# A nanobody against archaeal elongation factor 1-beta

A methionine sits next to last in the target chain, offering a long, flexible, nonpolar side chain beside a stretch of beta sheet. The target is archaeal elongation factor 1-beta, and the binder is a nanobody. Every structure and binding effect here is computed rather than measured, so any of them may be mistaken.

Target sequence: MGAVAVILRVMPESPEVDIEALKAAIREKIPGVSDMRDEPIGFGLVALKVATVIQDEEGATDGIESQFLDIPGVDRAEIVDLSRMI

Starting nanobody: QVQLQESGGGLVQPGGSLRLSCAASGFTFREYDMSWVRQAPGEGREWVSSILARGGLTYYADSVKGRFTIARDNVKNTLYLLMDSLKSDDTAVYYCARVDVTVDEVETSWGQGTQVTVSS

Computed backbone of the complex, before any changes:
């Protein structure tokens, strides 16, 4: 198999969540983060798209959403795309 | 323009060791994930190992885990693959690859390859 880029959409709990602090917490807790981008969704809410690189093994993605949910300020984390690195 | 030049391949006996190098230029090396990929004659490309730009995380294919070590030197803009306990199945052309991962896409740039032959 190989290394894959997993793209997640991360929803903060409320508009009051400090997005820059959330990005920093994601980089600290989630191994392999390669890119993040703000995604404004209206009414003061900003989602994050996060690209993280993992090894493509059976069950590899099962735990990644849970890792994000463990970060304070995260309401939802959902895989929205997968891209092979090779 | 991205340039990747592999070197260090050669003929080696089973159980032997080699160190591959990949000299990178034309981009800010430390900012990119890098990979080694190999291709045996008549076969598709097989991913070998990756080293991420952030955090220095390394990943290995099961077939090489414990035998190969990927490393990078961000001062010299050089990627390495240290290969130990080589087997005949490791015979292939080894390619250095720069991998640009964004939330939109993954884009890969390839070197020209270096031949590794493991034979008695």
């Amino acid at each position: 198999m190989g290394a894959v880029a997993v793209i997640l959409r991360v929803m903060p709990e409320s508009p009051e969540v400090d997005i820059e602090a959330l990005k920093a917490a994601i980089r600290e807790k989630i191994p392999g983060v390669s890119d993040m981008r703000d995604e404004p969704i209206g009414f003061g809410l900003v989602a994050l798209k996060v690209a993280t690189v993992i090894q493509d093994e059976e069950g590899a993605t099962d735990g990644i959403e849970s890792q994000f949910l463990d970060i304070p300020g995260v309401d939802r984390a959902e895989i929205v795309d997968l891209s092979r690195m090779i | 323009q991205v340039q990747l030049q592999e070197s260090g391949g050669g003929l080696v006996q089973p159980g032997g060791s080699l160190r591959l190098s990949c000299a990178a230029s034309g981009f800010t090396f430390r900012e990119y994930d890098m990979s080694w990929v190999r291709q045996a004659p008549g076969e598709g490309r097989e991913w070998v190992s990756s080293i991420l730009a952030r955090g220095g995380l390394t990943y290995y294919a099961d077939s090489v885990k414990g035998r190969f070590t990927i490393a990078r030197d961000n001062v010299k803009n050089t990627l390495y693959l240290l290969m130990d306990s080589l087997k005949s199945d490791d015979t292939a052309v080894y390619y250095c690859a720069r991998v640009d991962v964004t939330v939109d896409e993954v884009e890969t740039s390839w070197g020209q390859g270096t031949q590794v032959t493991v034979s008695s």

Numbering runs sequentially along each chain, without an antibody scheme. The methionine is target M85, and the binder's CDR3 loop reaches from it across to the strand residues D35, R37 and K49. CDR1 meets target S34, CDR2 lies against target P31, G32 and V53, and the framework covers target I86.

## D33F+V103L

Would D33F+V103L outcompete the starting design for the target? No, it is predicted to lose by a wide margin.

At the start, D33 in CDR1 hydrogen-bonds to target S34, while V103 in CDR3 makes a backbone hydrogen bond to target D35 and rests against R37, K49 and V50. The variant cannot be placed reliably on the target. Phenylalanine cannot make that side-chain bond, and leucine branches differently from valine, so either could be responsible. Neither is kept.

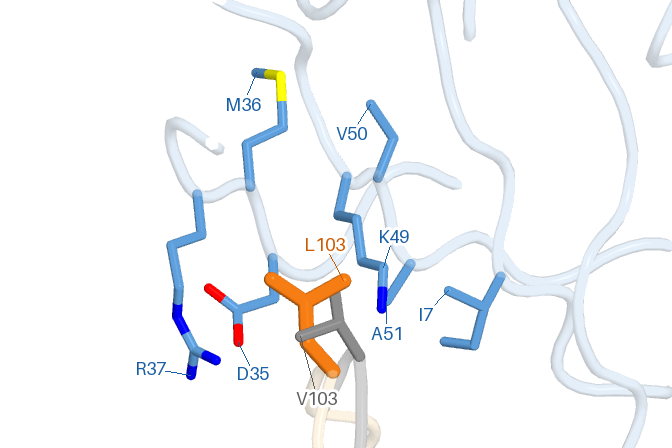
V103L near target D35, R37, K49 and V50, with the old side chain gray, the new one orange and target residues blue. Dashes in these pictures mark polar contacts in a single prediction; only those that persist from model to model count as bonds in the text.

## D33N+D100E

Is D33N+D100E one to keep, one to cut, or a toss-up? A toss-up, since predicted binding is about flat.

Binder N33 retains the hydrogen bond to target S34, which suggests that this bond needs no charge. Position 100 in CDR3 has no lasting contact with either side chain. Binder R54 gains hydrogen bonds to the target backbone and escapes the like charge of target R27, while binder V101 loses M85. The starting design stays.

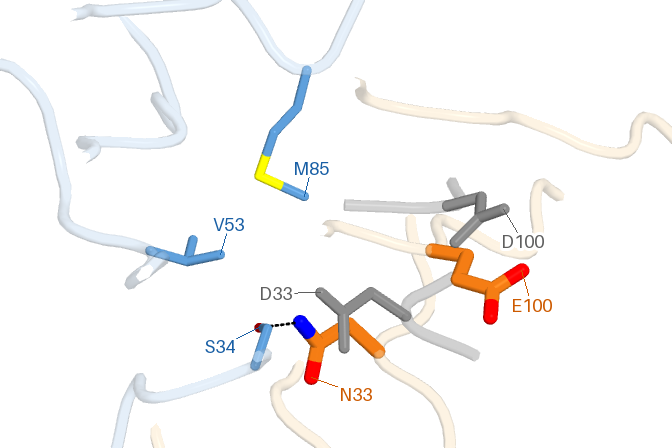
D33N+D100E with target S34, V53 and M85.

## V101S+V106I

Which binds more tightly, V101S+V106I or the starting design? The starting design does, by a large predicted margin.

Both CDR3 valines touch target M85, and V101 also covers target S34 and V53. The variant has no dependable binding position. A small, polar serine may suit that largely nonpolar patch poorly, but this pair cannot separate the mutations, and both are dropped.

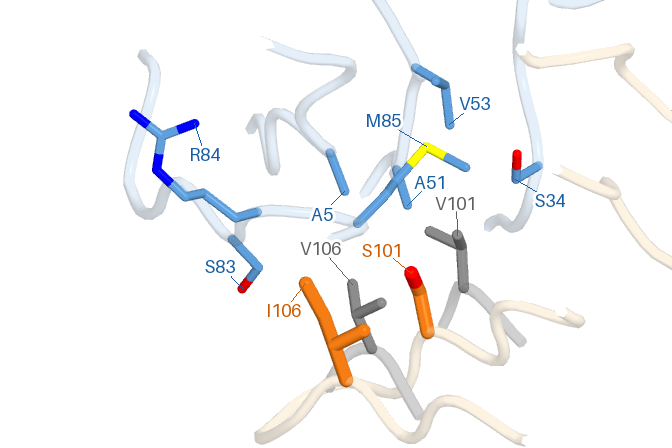
V101S+V106I laid onto the earlier design's pose, near target S34, V53 and M85.

## D33R+T108I

What happens to binding with D33R+T108I? It likely falls steeply.

Binder D33 hydrogen-bonds to target S34, and T108 in CDR3 to the backbone of target M85. Arginine adds length and reverses the charge, while isoleucine removes a hydroxyl. No convincing complex emerges to show which matters, and the starting design remains.

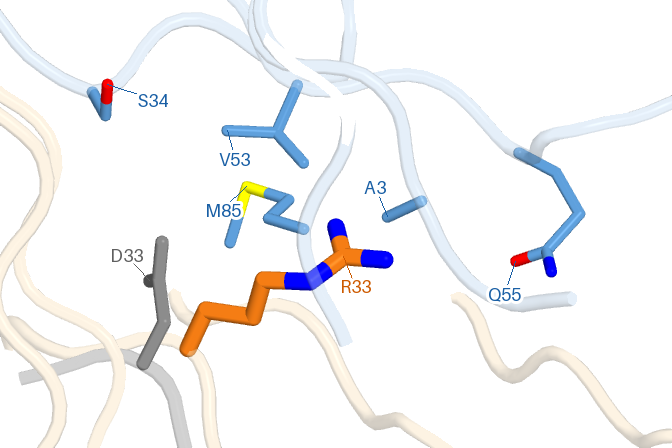
D33R with target S34, V53 and M85.

## L57P+V106I

Does L57P+V106I damage the interface? No, it likely benefits binding.

In CDR2, proline rests against target P31 just as leucine does. In CDR3, the longer I106 trades target M85 for the strand residues A5 and S83, and binder V101 also lets go of M85. Extra reach onto the sheet or a stiffer CDR2 could explain the gain. Both mutations carry forward into the best design so far, and V101S becomes the likelier culprit in V101S+V106I.

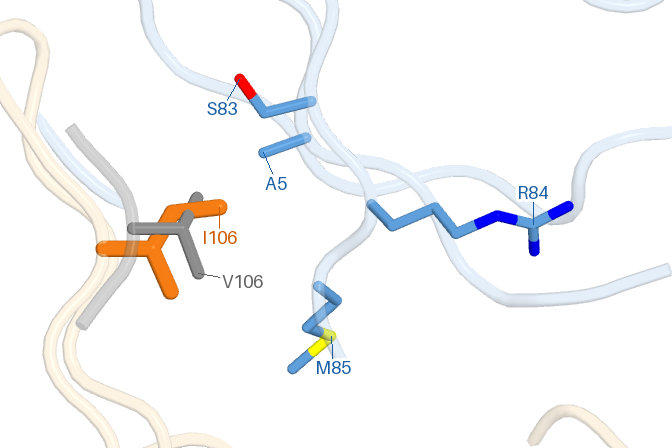
V106I with target A5, S83, R84 and M85.

## D33H+I106V

Would D33H+I106V disrupt binding? Yes, the modelled binding weakens.

Binder D33, which now touches target M85 as well as bonding to S34, gives way to a histidine that bonds to the backbone of target G32 and touches V53. Binder V106 retreats from target A5 and S83 to M85, and binder Y59 loses its hold on V53. The result fits a useful role for I106 without proving one, and neither mutation is kept.

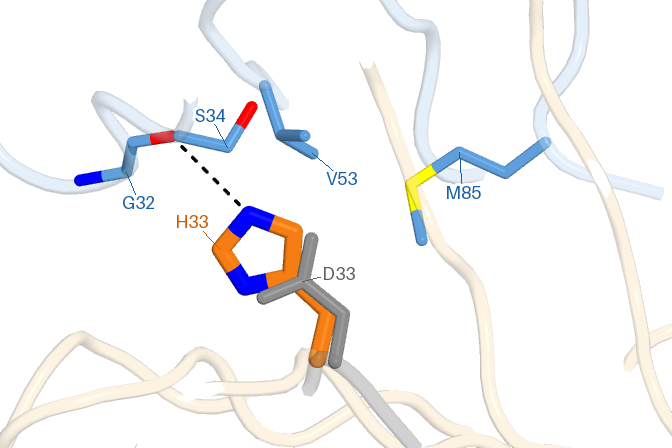
D33H with target G32, S34, V53 and M85.

## D33E+S50F+V101L+V103Y

Could D33E+S50F+V101L+V103Y beat the best design so far? No, it would plausibly lose badly.

Binder D33, V101 and V103 already sit against the target's strands, and S50 in CDR2 grazes target A3 and M85. Every replacement is larger, so crowding is a reasonable guess, though the variant yields no trustworthy arrangement to inspect. The set is discarded.

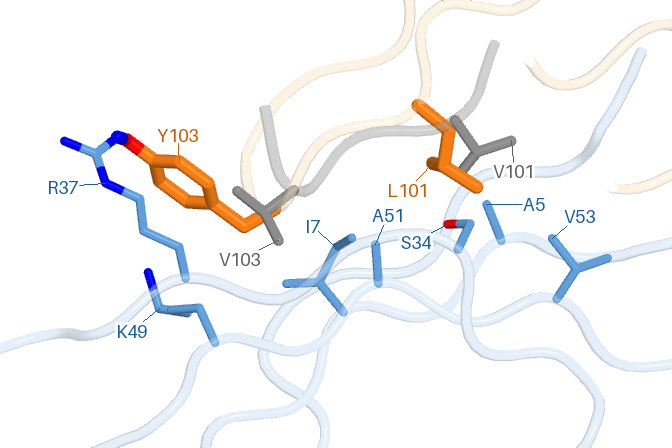
V103Y+V101L with target S34, R37, K49 and V53.

## T102I

What is the call on T102I: keep, cut or indifferent? Cut, because predicted binding is far worse.

T102 in CDR3 only brushes target I7, D35 and A51, yet this mutation alone leaves the complex uncertain. Such light contacts do not explain so large a loss. Perhaps a bigger, nonpolar side chain sits poorly beside the charged D35, or alters the loop's shape.

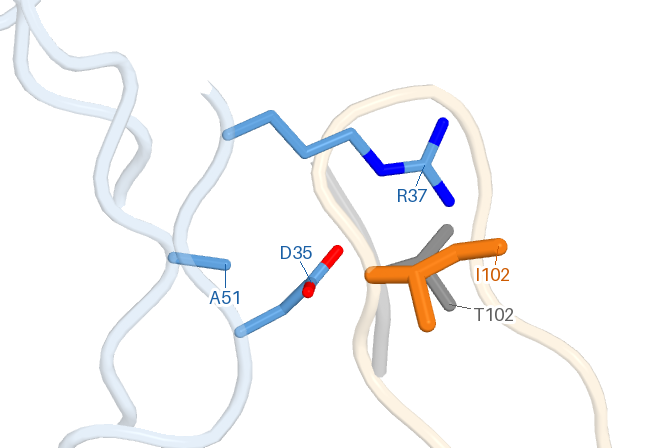
T102I with target D35, R37 and A51.

## T102Y+D104W

Between T102Y+D104W and the best design so far, which holds the target more tightly? The best design so far is expected to, by a long way.

Tryptophan cannot form the salt bridge that D104 in CDR3 makes with target R37, and tyrosine puts a ring where T102 only skims the sheet. Lost charge pairing and added bulk could both contribute, but the variant's placement is unresolved. Both mutations are dropped.

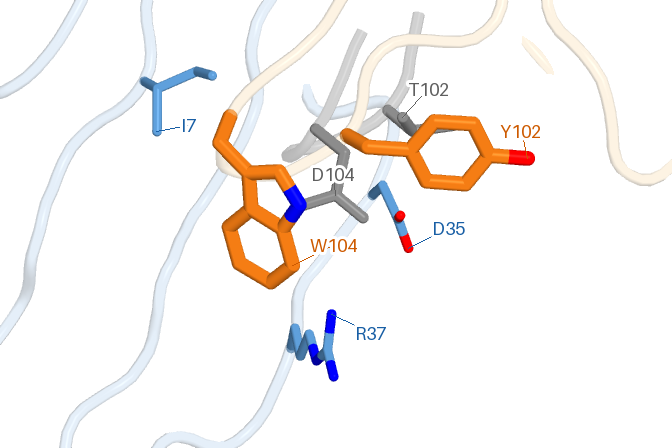
D104W+T102Y with target I7, D35 and R37.

## S35T+R54L+Y59W+T102S

Where does binding go with S35T+R54L+Y59W+T102S? It likely goes down sharply.

In CDR2, W59 swaps tyrosine's hydrogen bond to the target V53 backbone for one to Q55 and adds contact with A3, while position 54 has no steady partner before or after. In CDR1, T35 loses serine's contact with target I86, and D33 loses target S34 and M85. Binder S102 settles against target D35 and binder V101 gains contacts, but these apparently fail to compensate. None of the mutations is kept.

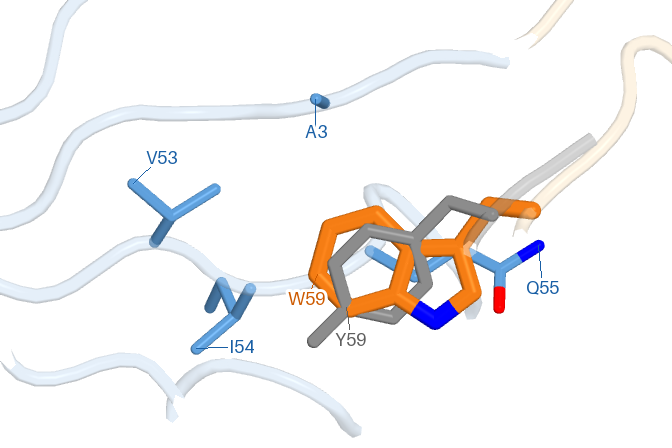
Y59W with target A3, V53, I54 and Q55.

## S50G+V99T

Is S50G+V99T harmful to the interface? Yes, binding likely suffers.

Glycine gives up binder S50's faint contact with target A3 and M85. In CDR3, T99 still touches M85, but replaces a valine methyl with a hydroxyl, which may suit methionine less well. Neighbors shift too, with binder W47 gaining M85 as binder D33 loses it. The pair is set aside.

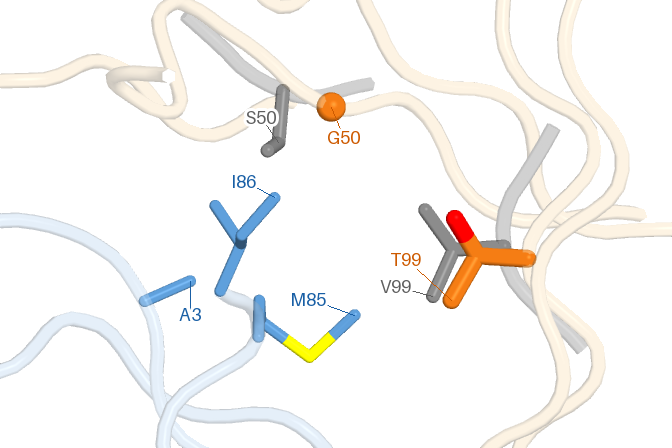
V99T+S50G with target A3, M85 and I86.

## D33R+S50M+L52M+Y59M

Would D33R+S50M+L52M+Y59M upset binding? Yes, the predicted disruption is severe.

Binder L52 lies on target G32 and V53, Y59 bonds to the V53 backbone, and binder D33 and S50 border target M85. Long, flexible replacements may fit this region poorly, although no reliable complex is available to confirm that. The best design so far is unchanged.

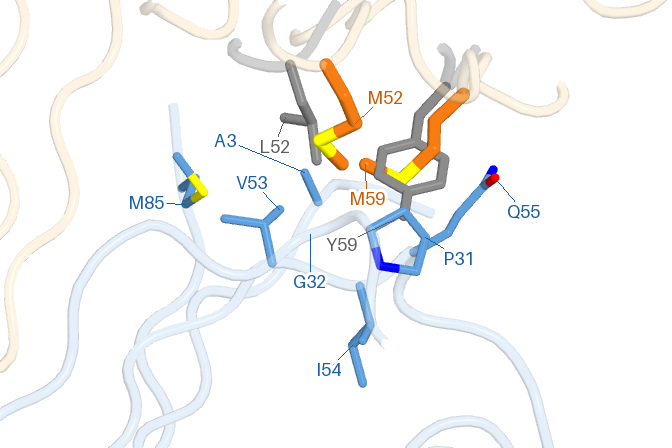
Y59M+L52M with target G32, V53, I54 and Q55.

## A53G+Y59L+V103I+T108V

Would A53G+Y59L+V103I+T108V win a contest with the best design so far? Yes, plausibly it would.

Binder I103 keeps valine's backbone hydrogen bond and packing, and extends to target I7 and A51. Binder L59 gives up the bond to the target V53 backbone and retains only light contact, G53 newly grazes target G32, and V108 stays marginal near M85 and I86. Fuller nonpolar packing at 103 is an appealing explanation, though it is not isolated here. All four mutations carry forward.

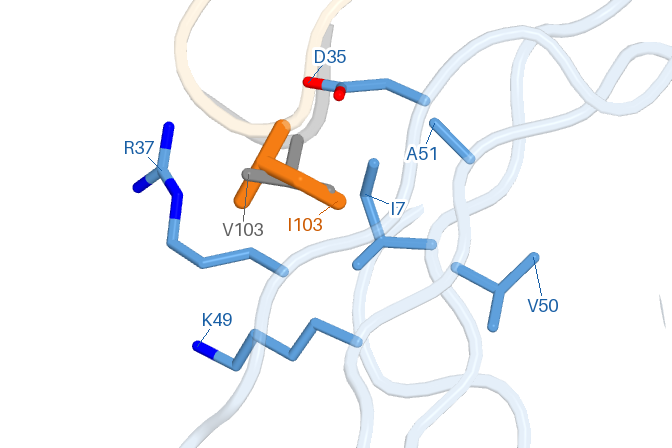
V103I with target I7, D35, R37, K49, V50 and A51.

## D100R

Should D100R be kept, cut or treated as neutral? Kept, as computed binding improves.

Neither side chain at this CDR3 position touches the target steadily, so direct contacts do not explain the gain. Elsewhere, binder D33 and I106 pick up target M85 and binder W47 regains I86, while D33 loses its bond to target S34. The charge reversal may act through loop shape or longer-range electrostatics.

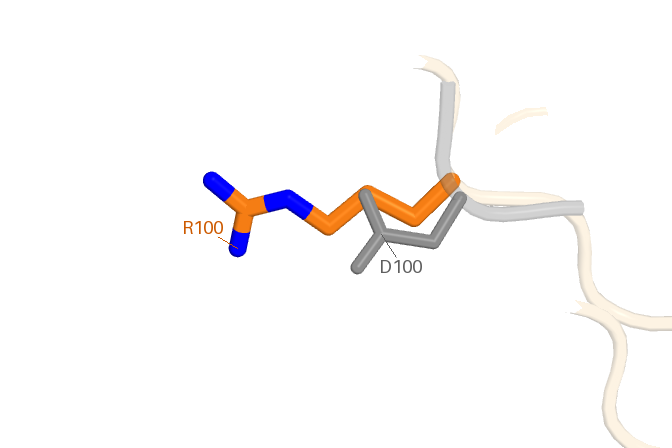
D100R, with no target residue close enough to be drawn.

## R54T+V101L

Which is the tighter binder, R54T+V101L or the best design so far? The predictions strongly favor the best design so far.

R54 in CDR2 sits near target R27, so removing its positive charge might seem helpful. Binder V101, however, fits against target A5 and S34, where leucine may be too long. With the variant's position in doubt, neither mutation can be singled out, and both are dropped.

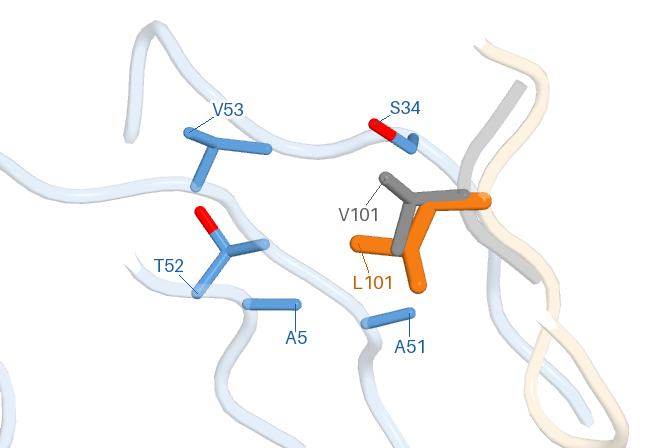
V101L with target A5, S34, A51 and V53.

## I103Q+D104Y

How does binding respond to I103Q+D104Y? It likely drops a great deal.

Glutamine brings a polar amide where binder I103 covers target I7, V50 and A51, and tyrosine removes the charge that pairs binder D104 with target R37. Either could account for the lack of a credible complex. Neither is carried forward.

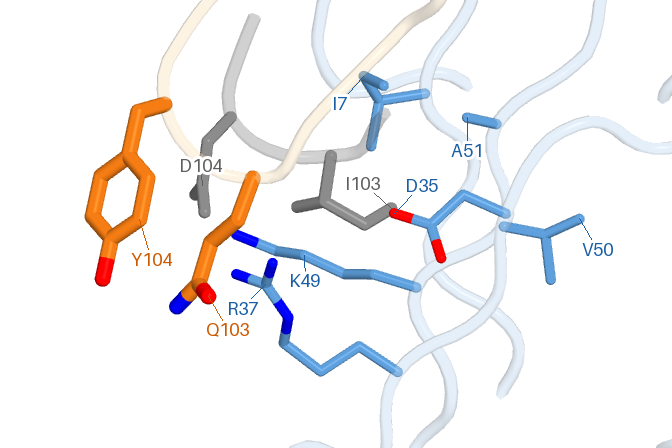
I103Q+D104Y laid onto the earlier design's pose, near target I7, D35, R37 and K49.

## S50K

Does S50K hurt the interface? Yes, binding likely suffers heavily.

Binder S50 sits at the very edge of contact with target M85. Lysine leaves no well-defined complex, possibly because a long, charged side chain finds neither room nor a counter-charge beside the methionine. Serine stays.

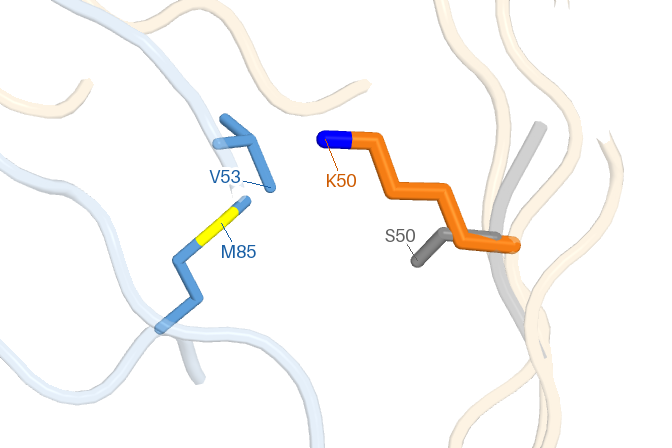
S50K with target V53 and M85.

## I103T

Would I103T disturb binding? Yes, it is predicted to weaken.

Binder T103 preserves the backbone hydrogen bond to target D35 and still touches K49 and V50, but loses I7, R37 and A51. Binder V101 also loses target A5, although D33 regains its bond to S34. This single mutation suggests that nonpolar bulk at 103 matters beyond the backbone bond, and isoleucine stays.

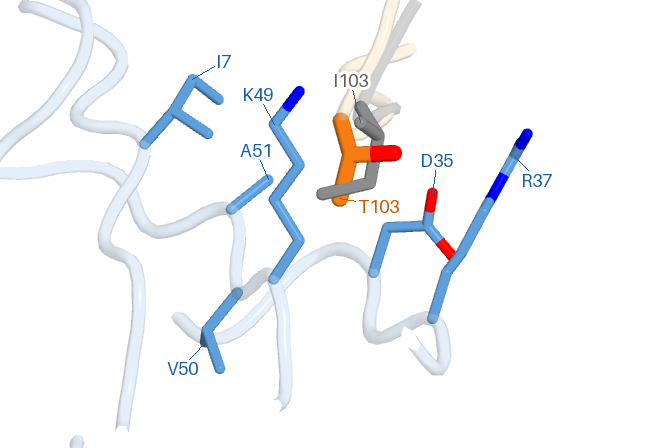
I103T with target I7, D35, R37, K49, V50 and A51.

## A53G+L57P+Y59L+D100R+V103I+V106I+T108V

The best design overall carries these mutations. It is predicted to bind far better than the start, with a confidently modelled interface.

Final nanobody: QVQLQESGGGLVQPGGSLRLSCAASGFTFREYDMSWVRQAPGEGREWVSSILGRGGPTLYADSVKGRFTIARDNVKNTLYLLMDSLKSDDTAVYYCARVRVTIDEIEVSWGQGTQVTVSS

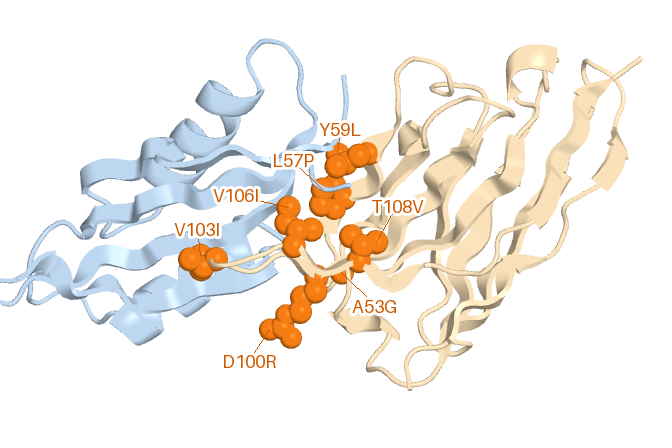
The final complex, with the target pale blue, the binder pale orange and side chains that differ from the start as orange spheres.

So what does this target want from a binder? The predictions favor a CDR3 that lays beta-branched, nonpolar side chains across the target's sheet. Binder I103 covers target I7, V50 and A51 while its backbone bonds to D35, and binder V101 sits on A5 and S34. Beside them, the favored design retains a small, polar T102 and an acidic D104 paired with target R37.

At the target's tail, the predictions favor mostly nonpolar cover: binder V99 and I106 join D33 on M85, while binder V37, W47, V108 and W110 surround I86. The framework adds polar links from Y60 to target Q55 and from K65 to target E57. Arginine is favored over aspartate at binder position 100, despite having no steady partner.

The predictions argue most directly against lysine at binder position 50, isoleucine at 102 and threonine at 103. Bulky residues at 33, replacements for V101 and aromatic residues at 104 also fare poorly, though only ever in company with other mutations. Even where a side chain hardly meets the target, there may be no room for a larger one.